The target is a MIP18 family-like domain-containing protein, or possibly one domain of it. The site considered here combines the edge of a sheet, a neighboring helix and proline-containing loops, with both nonpolar and charged side chains.

Target sequence: MKTTEEKIREALKKVIDPELGVSIVDLGLIYDVRYEAGEAEIEMTLTSPGCPLAPVIDKKVREAMEEVPEVKNVTVDLVWDPPWSKEAMSEELRAELGID

The starting minibinder, 73 residues long: QKSRRSIRRALRRLRRFLKNFRKSLRYVYEYAKNKSSKEAAEAFENFFAYQFYRFKENLGALKEAIKKEEEAQ

The predicted pose of the binder on its target:
């Protein structure tokens, strides 16, 4: 039986960064997932500070959480500490994207 | 009580948001230092615009929790 946190993380795998065309999970953008009493808190980053796609990603994450019935409310906390770097991706993925 | 638990939960969320905001601001400044003036302005604008939206959301949750406690009295 999957925990609610596990269900949340699986739903997040479906959220695609529209700039790179890769799941936000595979990009290493998810820093923490916390769940308590219907409240999901998702701490994550984007590939650069001040990325204009923050509202789009926020919306996509909230939509993905609709697949998890235990989640009644969602908080998305975008942070840049620690900063994201391409090393958060596998070497295979970086080669595939041409950014190794 | 339940209403006080709701206020404590909302405060915990707000404190966590503010801690993460403070940490992230430090990094955004370091990022922007080596950018053109236009690129730096865009980075700060996008960062602050989203963070202010999130701050208002967290503050709204706190205000709602306080309102519910006042209604219970």
């Amino acid at each position: 039986m999957k925990t609610t946190e596990e269900k949340i993380r699986e739903a997040l795998k479906k959220v695609i960064d529209p700039e790179l065309g890769v799941s936000i999970v595979d990009l290493g953008l998810i820093y923490d997932v916390r769940y308590e009493a219907g409240e999901a808190e998702i701490e994550m980053t984007l590939t650069s500070p001040g990325c204009p796609l923050a509202p789009v990603i926020d919306k996509k994450v909230r939509e993905a959480m609709e697949e998890v019935p235990e989640v009644k409310n969602v908080t998305v906390d975008l942070v840049w500490d620690p900063p994201w770097s391409k090393e958060a991706m596998s070497e295979e993925l970086r080669a595939e994207l041409g950014i190794d | 009580q339940k209403s006080r638990r709701s206020i404590r939960r909302a405060l915990r969320r707000l404190r966590r948001f503010l801690k993460n905001f403070r940490k992230s601001l430090r990094y955004v400044y370091e990022y922007a230092k080596n950018k053109s003036s236009k690129e730096a302005a865009e980075a700060f604008e996008n960062f602050f615009a989203y963070q202010f939206y999130r701050f208002k959301e967290n503050l709204g949750a706190l205000k709602e929790a306080i309102k519910k406690e006042e209604e219970a009295q």

All structures and outcomes here are computed, and none has been checked by experiment. Every swap is in the binder, and each design is built from and compared with the running best. At first that is the starting sequence, which the modelling cannot place reliably on the target, so its contacts are unknown.

What does Y27K do, trading an aromatic ring in the binder's first helix for a positive charge?

Prediction: Affinity is essentially unchanged. The binder's position remains uncertain, and the swap is set aside.

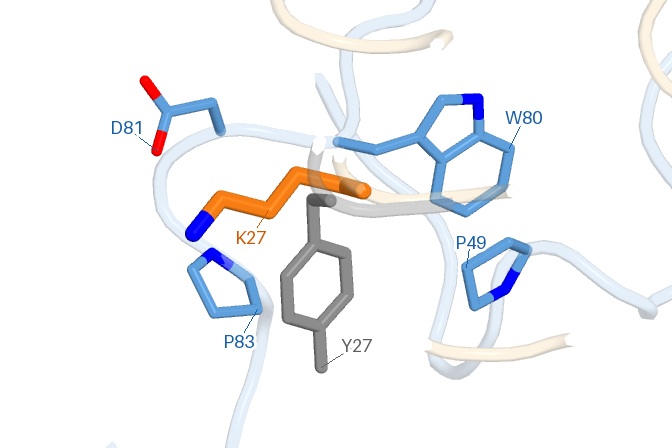
Y27K near target P49, W80, D81 and P83, with the old side chain gray, the new one orange and target residues blue, as in all close-ups. Each close-up shows one of several predicted models, with close polar atoms joined by dashes; the description keeps to bonds found in a majority of the models.

What if that position takes leucine, Y27L, while E42Q removes a charge from the second helix?

Prediction: The pair is computed to be unfavorable. Without a dependable complex, no contact explains the loss.

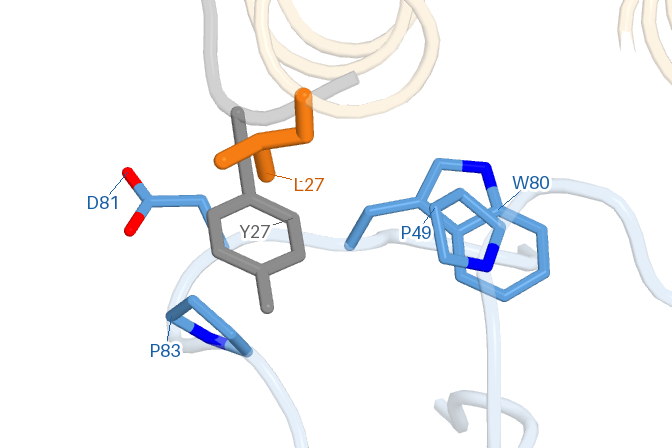
Y27L near target P49, W80, D81 and P83.

How do R16K and E42D fare, one in each helix, both shortening a side chain while preserving its charge?

Prediction: They are predicted to be tolerated, with no gain and no settled binding mode. Neither is kept.

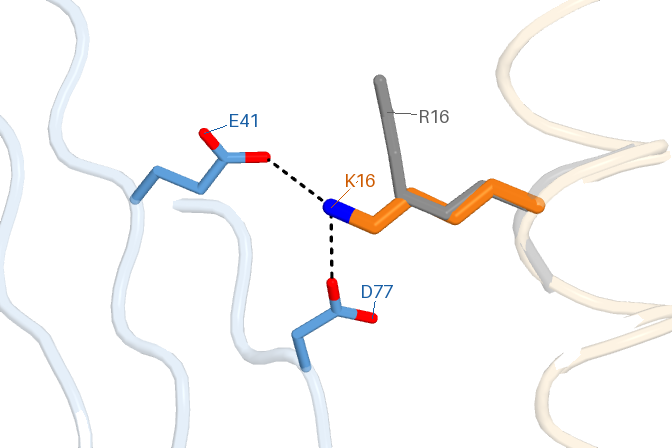
R16K near target E41 and D77, with the old binder overlaid on the new pose.

What about K23R, which preserves a first-helix charge, with E57I, which makes an acidic second-helix position nonpolar?

Prediction: The design is predicted to bind more weakly. Its placement is too uncertain to suggest why.

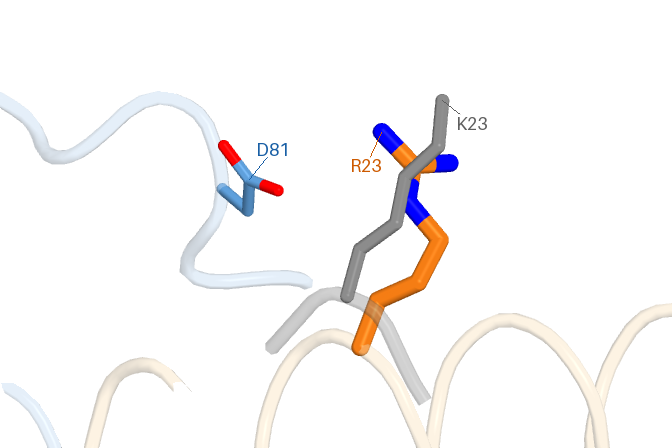
K23R near target D81.

Suppose R16Q neutralizes an arginine and Y50M replaces a second-helix ring with a flexible chain: what follows?

Prediction: Predicted affinity falls, and the binder still has no clear seat on the target.

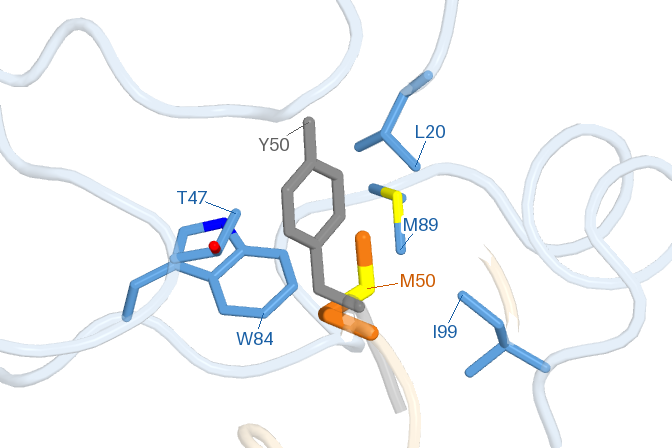
Y50M near target L20, T47, W84, M89 and I99, with the old binder overlaid on the new pose.

What comes of changing neighbors in the second helix, adding an acid with N46E and removing a ring with F47L?

Prediction: This is a predicted loss, with no trustworthy contacts to account for it.

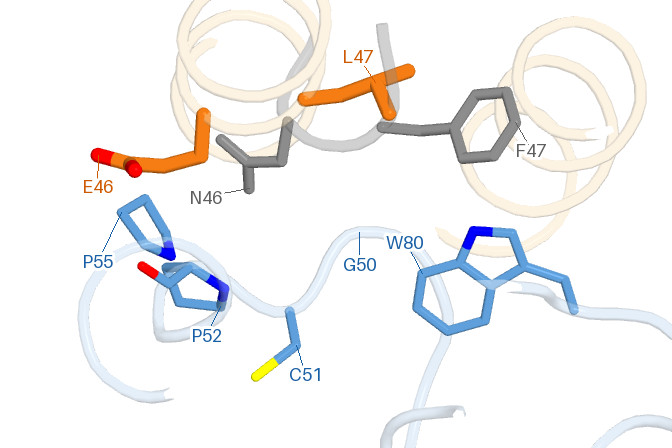
N46E and F47L near target G50, C51, P52, P55 and W80.

How does F47L do when paired with K23R instead?

Prediction: The combination is predicted to be damaging, again without a reliable pose. Both designs containing F47L lose ground, though neither tests it alone.

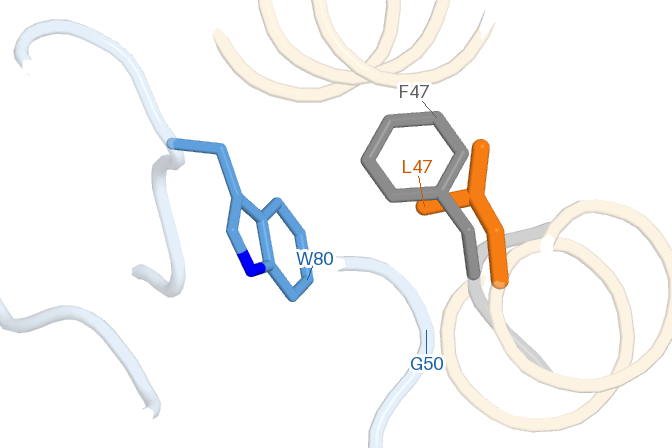
F47L near target G50 and W80.

What happens when V28L enlarges a nonpolar side chain in the first helix and A43E adds an acid to the second?

Prediction: Predicted affinity rises sharply, and a well-defined complex emerges. Binder L28 rests against target P49. Binder E43 hydrogen-bonds to target S48 and to the backbone of target G50, against which it also lies. Leucine's longer reach and glutamate's hydrogen bonds plausibly anchor both helices on one loop, although their shares cannot be separated. This becomes the running best.

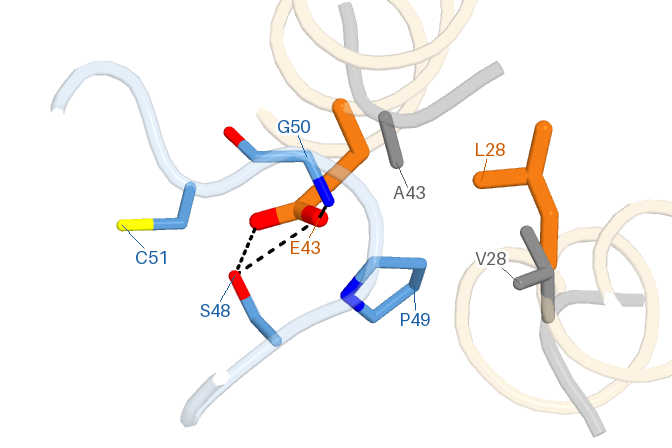
A43E and V28L near target S48, P49, G50 and C51.

Binder S24, in the first helix, hydrogen-bonds to target W80. What does removing its side chain with S24G do?

Prediction: The swap is predicted to be advantageous and is carried forward. G24 only grazes target W80, but binder N20 gains a backbone hydrogen bond to that tryptophan, and binder K23 forms a salt bridge with target D81. Glycine usually costs helix stability, but here the freed space may let the helix settle better against the loop.

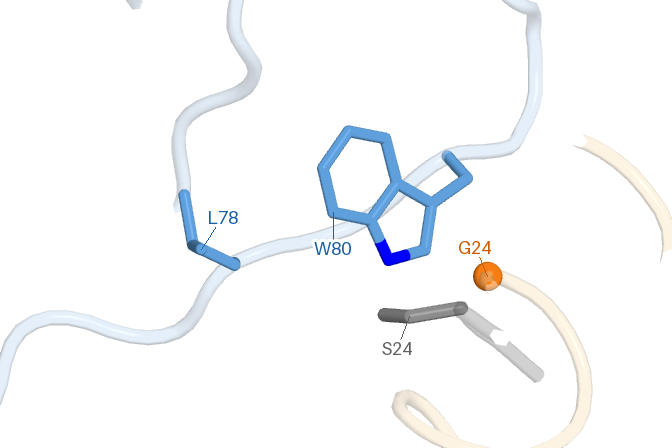
S24G near target L78 and W80.

Binder Y31, in the first helix, leans on target S48 and P49, while R54, in the second, touches target L78 and hydrogen-bonds to the backbone of target V76. What do Y31E and R54L bring?

Prediction: The design is predicted to bind more tightly and becomes the running best. E31 hardly reaches the loop, while L54 keeps the contact with target L78, a natural nonpolar partner. Binder R13 gains a hydrogen bond to target T75, binder N20 meets target V79, and binder Y50 meets target L46. Binder E43 loses its hydrogen bonds, as does the N20 backbone. A shift toward better nonpolar packing may outweigh these losses, but neither swap is isolated.

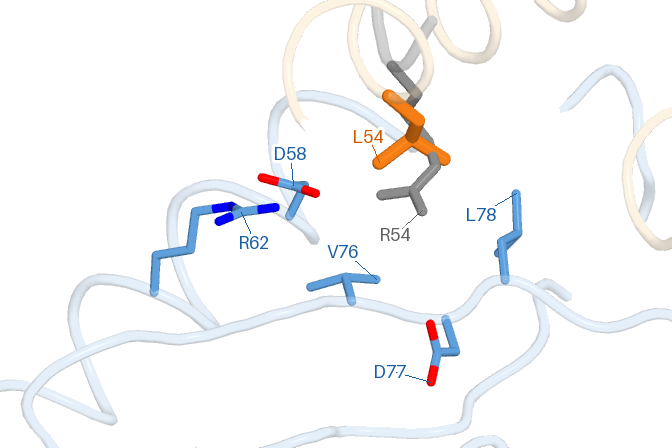
R54L near target D58, R62, V76, D77 and L78.

In the first helix, binder L11 makes no lasting target contact, while Y27 lies against target P49, W80 and P83. What is the effect of L11R with Y27L?

Prediction: There is a predicted gain, and both swaps are kept. R11 stays off the interface, and L27 retains both prolines while releasing target W80. Leucine may fit the prolines more comfortably, or arginine may suit a position away from the target. Y27L was part of an unfavorable pair earlier, so its surroundings or companion swap seem to matter.

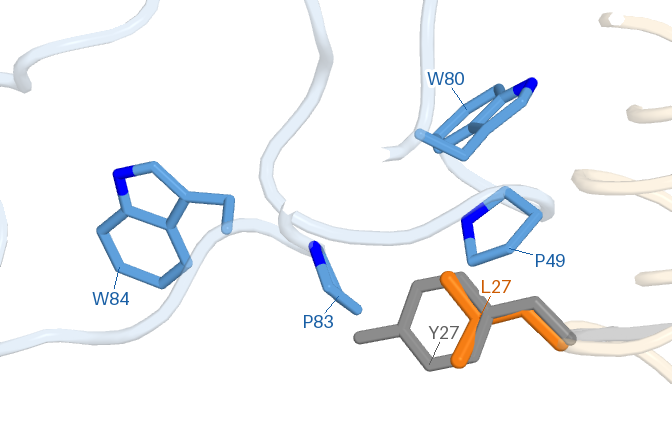
Y27L near target P49, W80, P83 and W84.

Binder K23 forms a salt bridge with target D81, and E70, late in the second helix, has no regular partner on the target. What do K23R and E70R change?

Prediction: Affinity holds about level, so the running best stands. R23 keeps the bridge and also presses against target D81, while R70 remains unengaged. Either positive side chain seems to satisfy that aspartate.

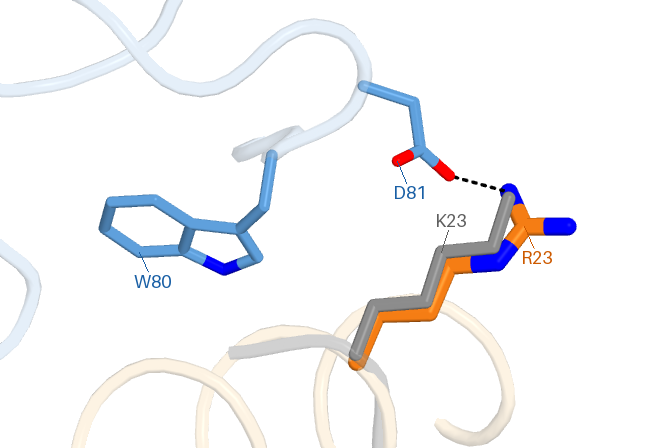
K23R near target W80 and D81.

What if K23R, at that same bridge, is joined by L18F, at a first-helix position with no stable target contact?

Prediction: The pair is computed to be neutral and is not kept. The bridge persists and binder N20 picks up target L78, but F18 finds no partner, so its extra bulk probably adds nothing to the interface.

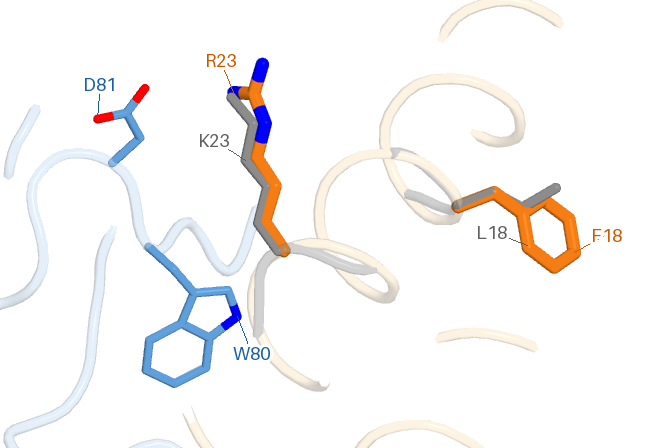
K23R and L18F, with target W80 and D81.

Binder R16 forms salt bridges with target E41 and D77, despite the like charge of target R34 nearby, and binder F47 sits against target P49. How do R16Y and F47K fare?

Prediction: Predicted affinity falls steeply, and the complex is no longer well defined. Tyrosine cannot supply the charge those acids pair with, and lysine is a poor substitute for a ring against proline. Either could be responsible.

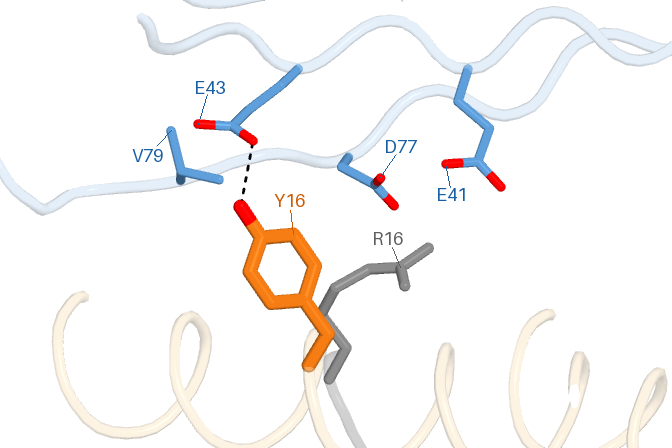
R16Y near target E41, E43, D77 and V79.

Binder Y50 touches target L46, A54, D58 and L78 and hydrogen-bonds to that aspartate, while binder L54 also meets target L78. What follows from Y50F and L54I?

Prediction: These swaps are computed to be unfavorable. F50 lacks the hydroxyl for the hydrogen bond and exchanges target L46 for P55, while I54 loses steady contact. Binder Y53 also loses its hydrogen bond to target R62, although binder N20 regains its backbone bond to target W80. The tyrosine hydroxyl, leucine's shape or both probably matter.

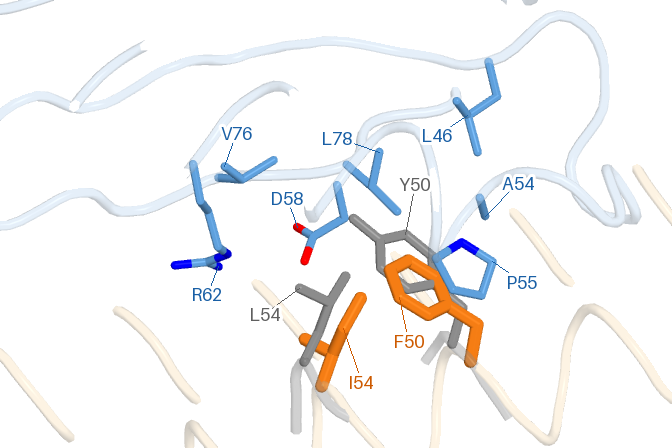
Y50F and L54I near target L46, A54, P55, D58, R62, V76 and L78.

What does K23R do alone, replacing the lysine paired with target D81?

Prediction: It is predicted to be tolerated, without benefit, and lysine stays. R23 keeps the salt bridge and adds contact with target W80. In this complex, the charge appears to count more than which residue carries it.

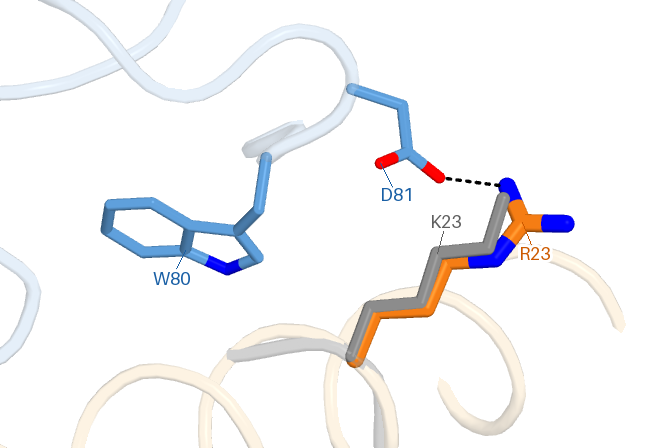
K23R near target W80 and D81.

Binder N20 rests on target V79, and binder L27 on target P49 and P83. What happens with N20V and L27N?

Prediction: The result is a large predicted loss, and the binder's placement becomes uncertain. Polar asparagine probably serves the prolines poorly, and valine, branched close to the backbone, may fit or support the helix less well. Their effects cannot be told apart.

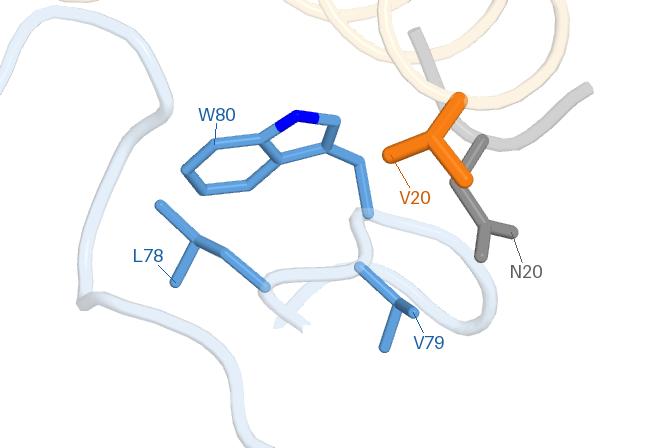
N20V near target L78, V79 and W80.

With binder N20 on target V79 and binder Y53 hydrogen-bonded to target R62, what do N20R and Y53Q do?

Prediction: The design is predicted to bind more weakly. R20 keeps target V79, forms salt bridges with target E43 and D77, and makes a backbone hydrogen bond to target W80. Q53 bonds to target D58 instead of R62. Meanwhile binder R16 loses its salt bridges and binder R13 its bond to target T75. The new arginine may displace existing partners, though Y53Q could also contribute.

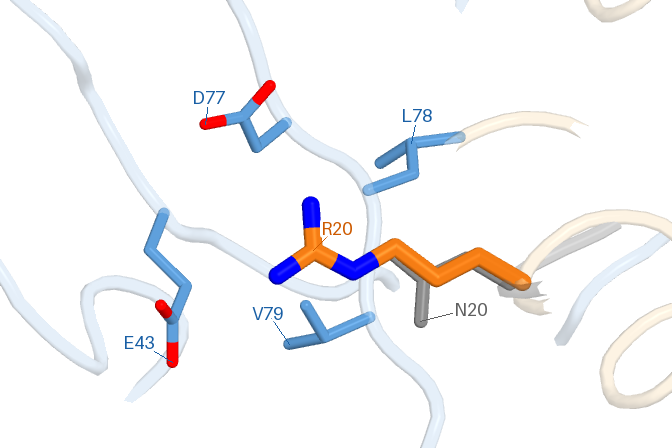
N20R near target E43, D77, L78 and V79.

The best design overall carries L11R, S24G, Y27L, V28L, Y31E, A43E and R54L, and is predicted to bind far more tightly than the start.

Final sequence: QKSRRSIRRARRRLRRFLKNFRKGLRLLYEEAKNKSSKEAAEEFENFFAYQFYLFKENLGALKEAIKKEEEAQ

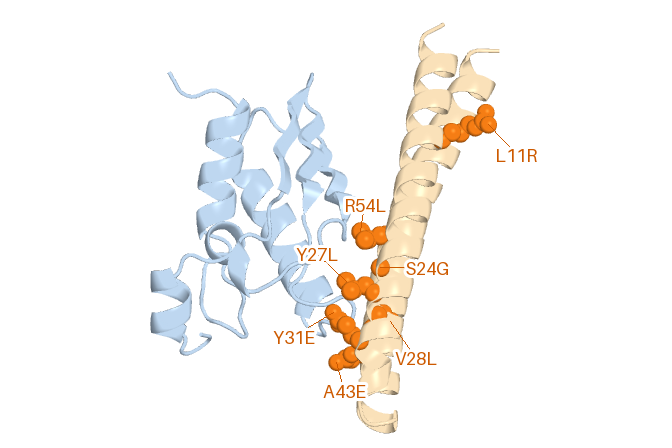
The final complex, with the target pale blue, the binder pale orange and side chains that differ from the start as orange spheres.

What does this target want from a binder? The predictions favor nonpolar side chains around its prolines: binder L27, L28 and F47 on target P49, with L27 also reaching target P83. Binder E43 and N46 lie against target G50, and N46 hydrogen-bonds to its backbone. Beside target L78, they favor leucine at binder position 54 and tyrosine at 50, combining nonpolar packing with a hydrogen bond to target D58. Near target W80, glycine at binder position 24 is preferred to serine.

Polar partners complete the modelled interface. Binder R16 meets target E41 and D77, lysine or arginine at binder position 23 meets target D81, binder R13 bonds to target T75, and binder Y53 and E57 engage target R62.

The predictions argue against polar side chains at binder positions 27 and 47, losing the charge at 16 or the hydroxyl at 50, isoleucine at 54, and valine or arginine in place of binder N20 against target V79. These cautions all come from paired swaps, so each is tentative on its own.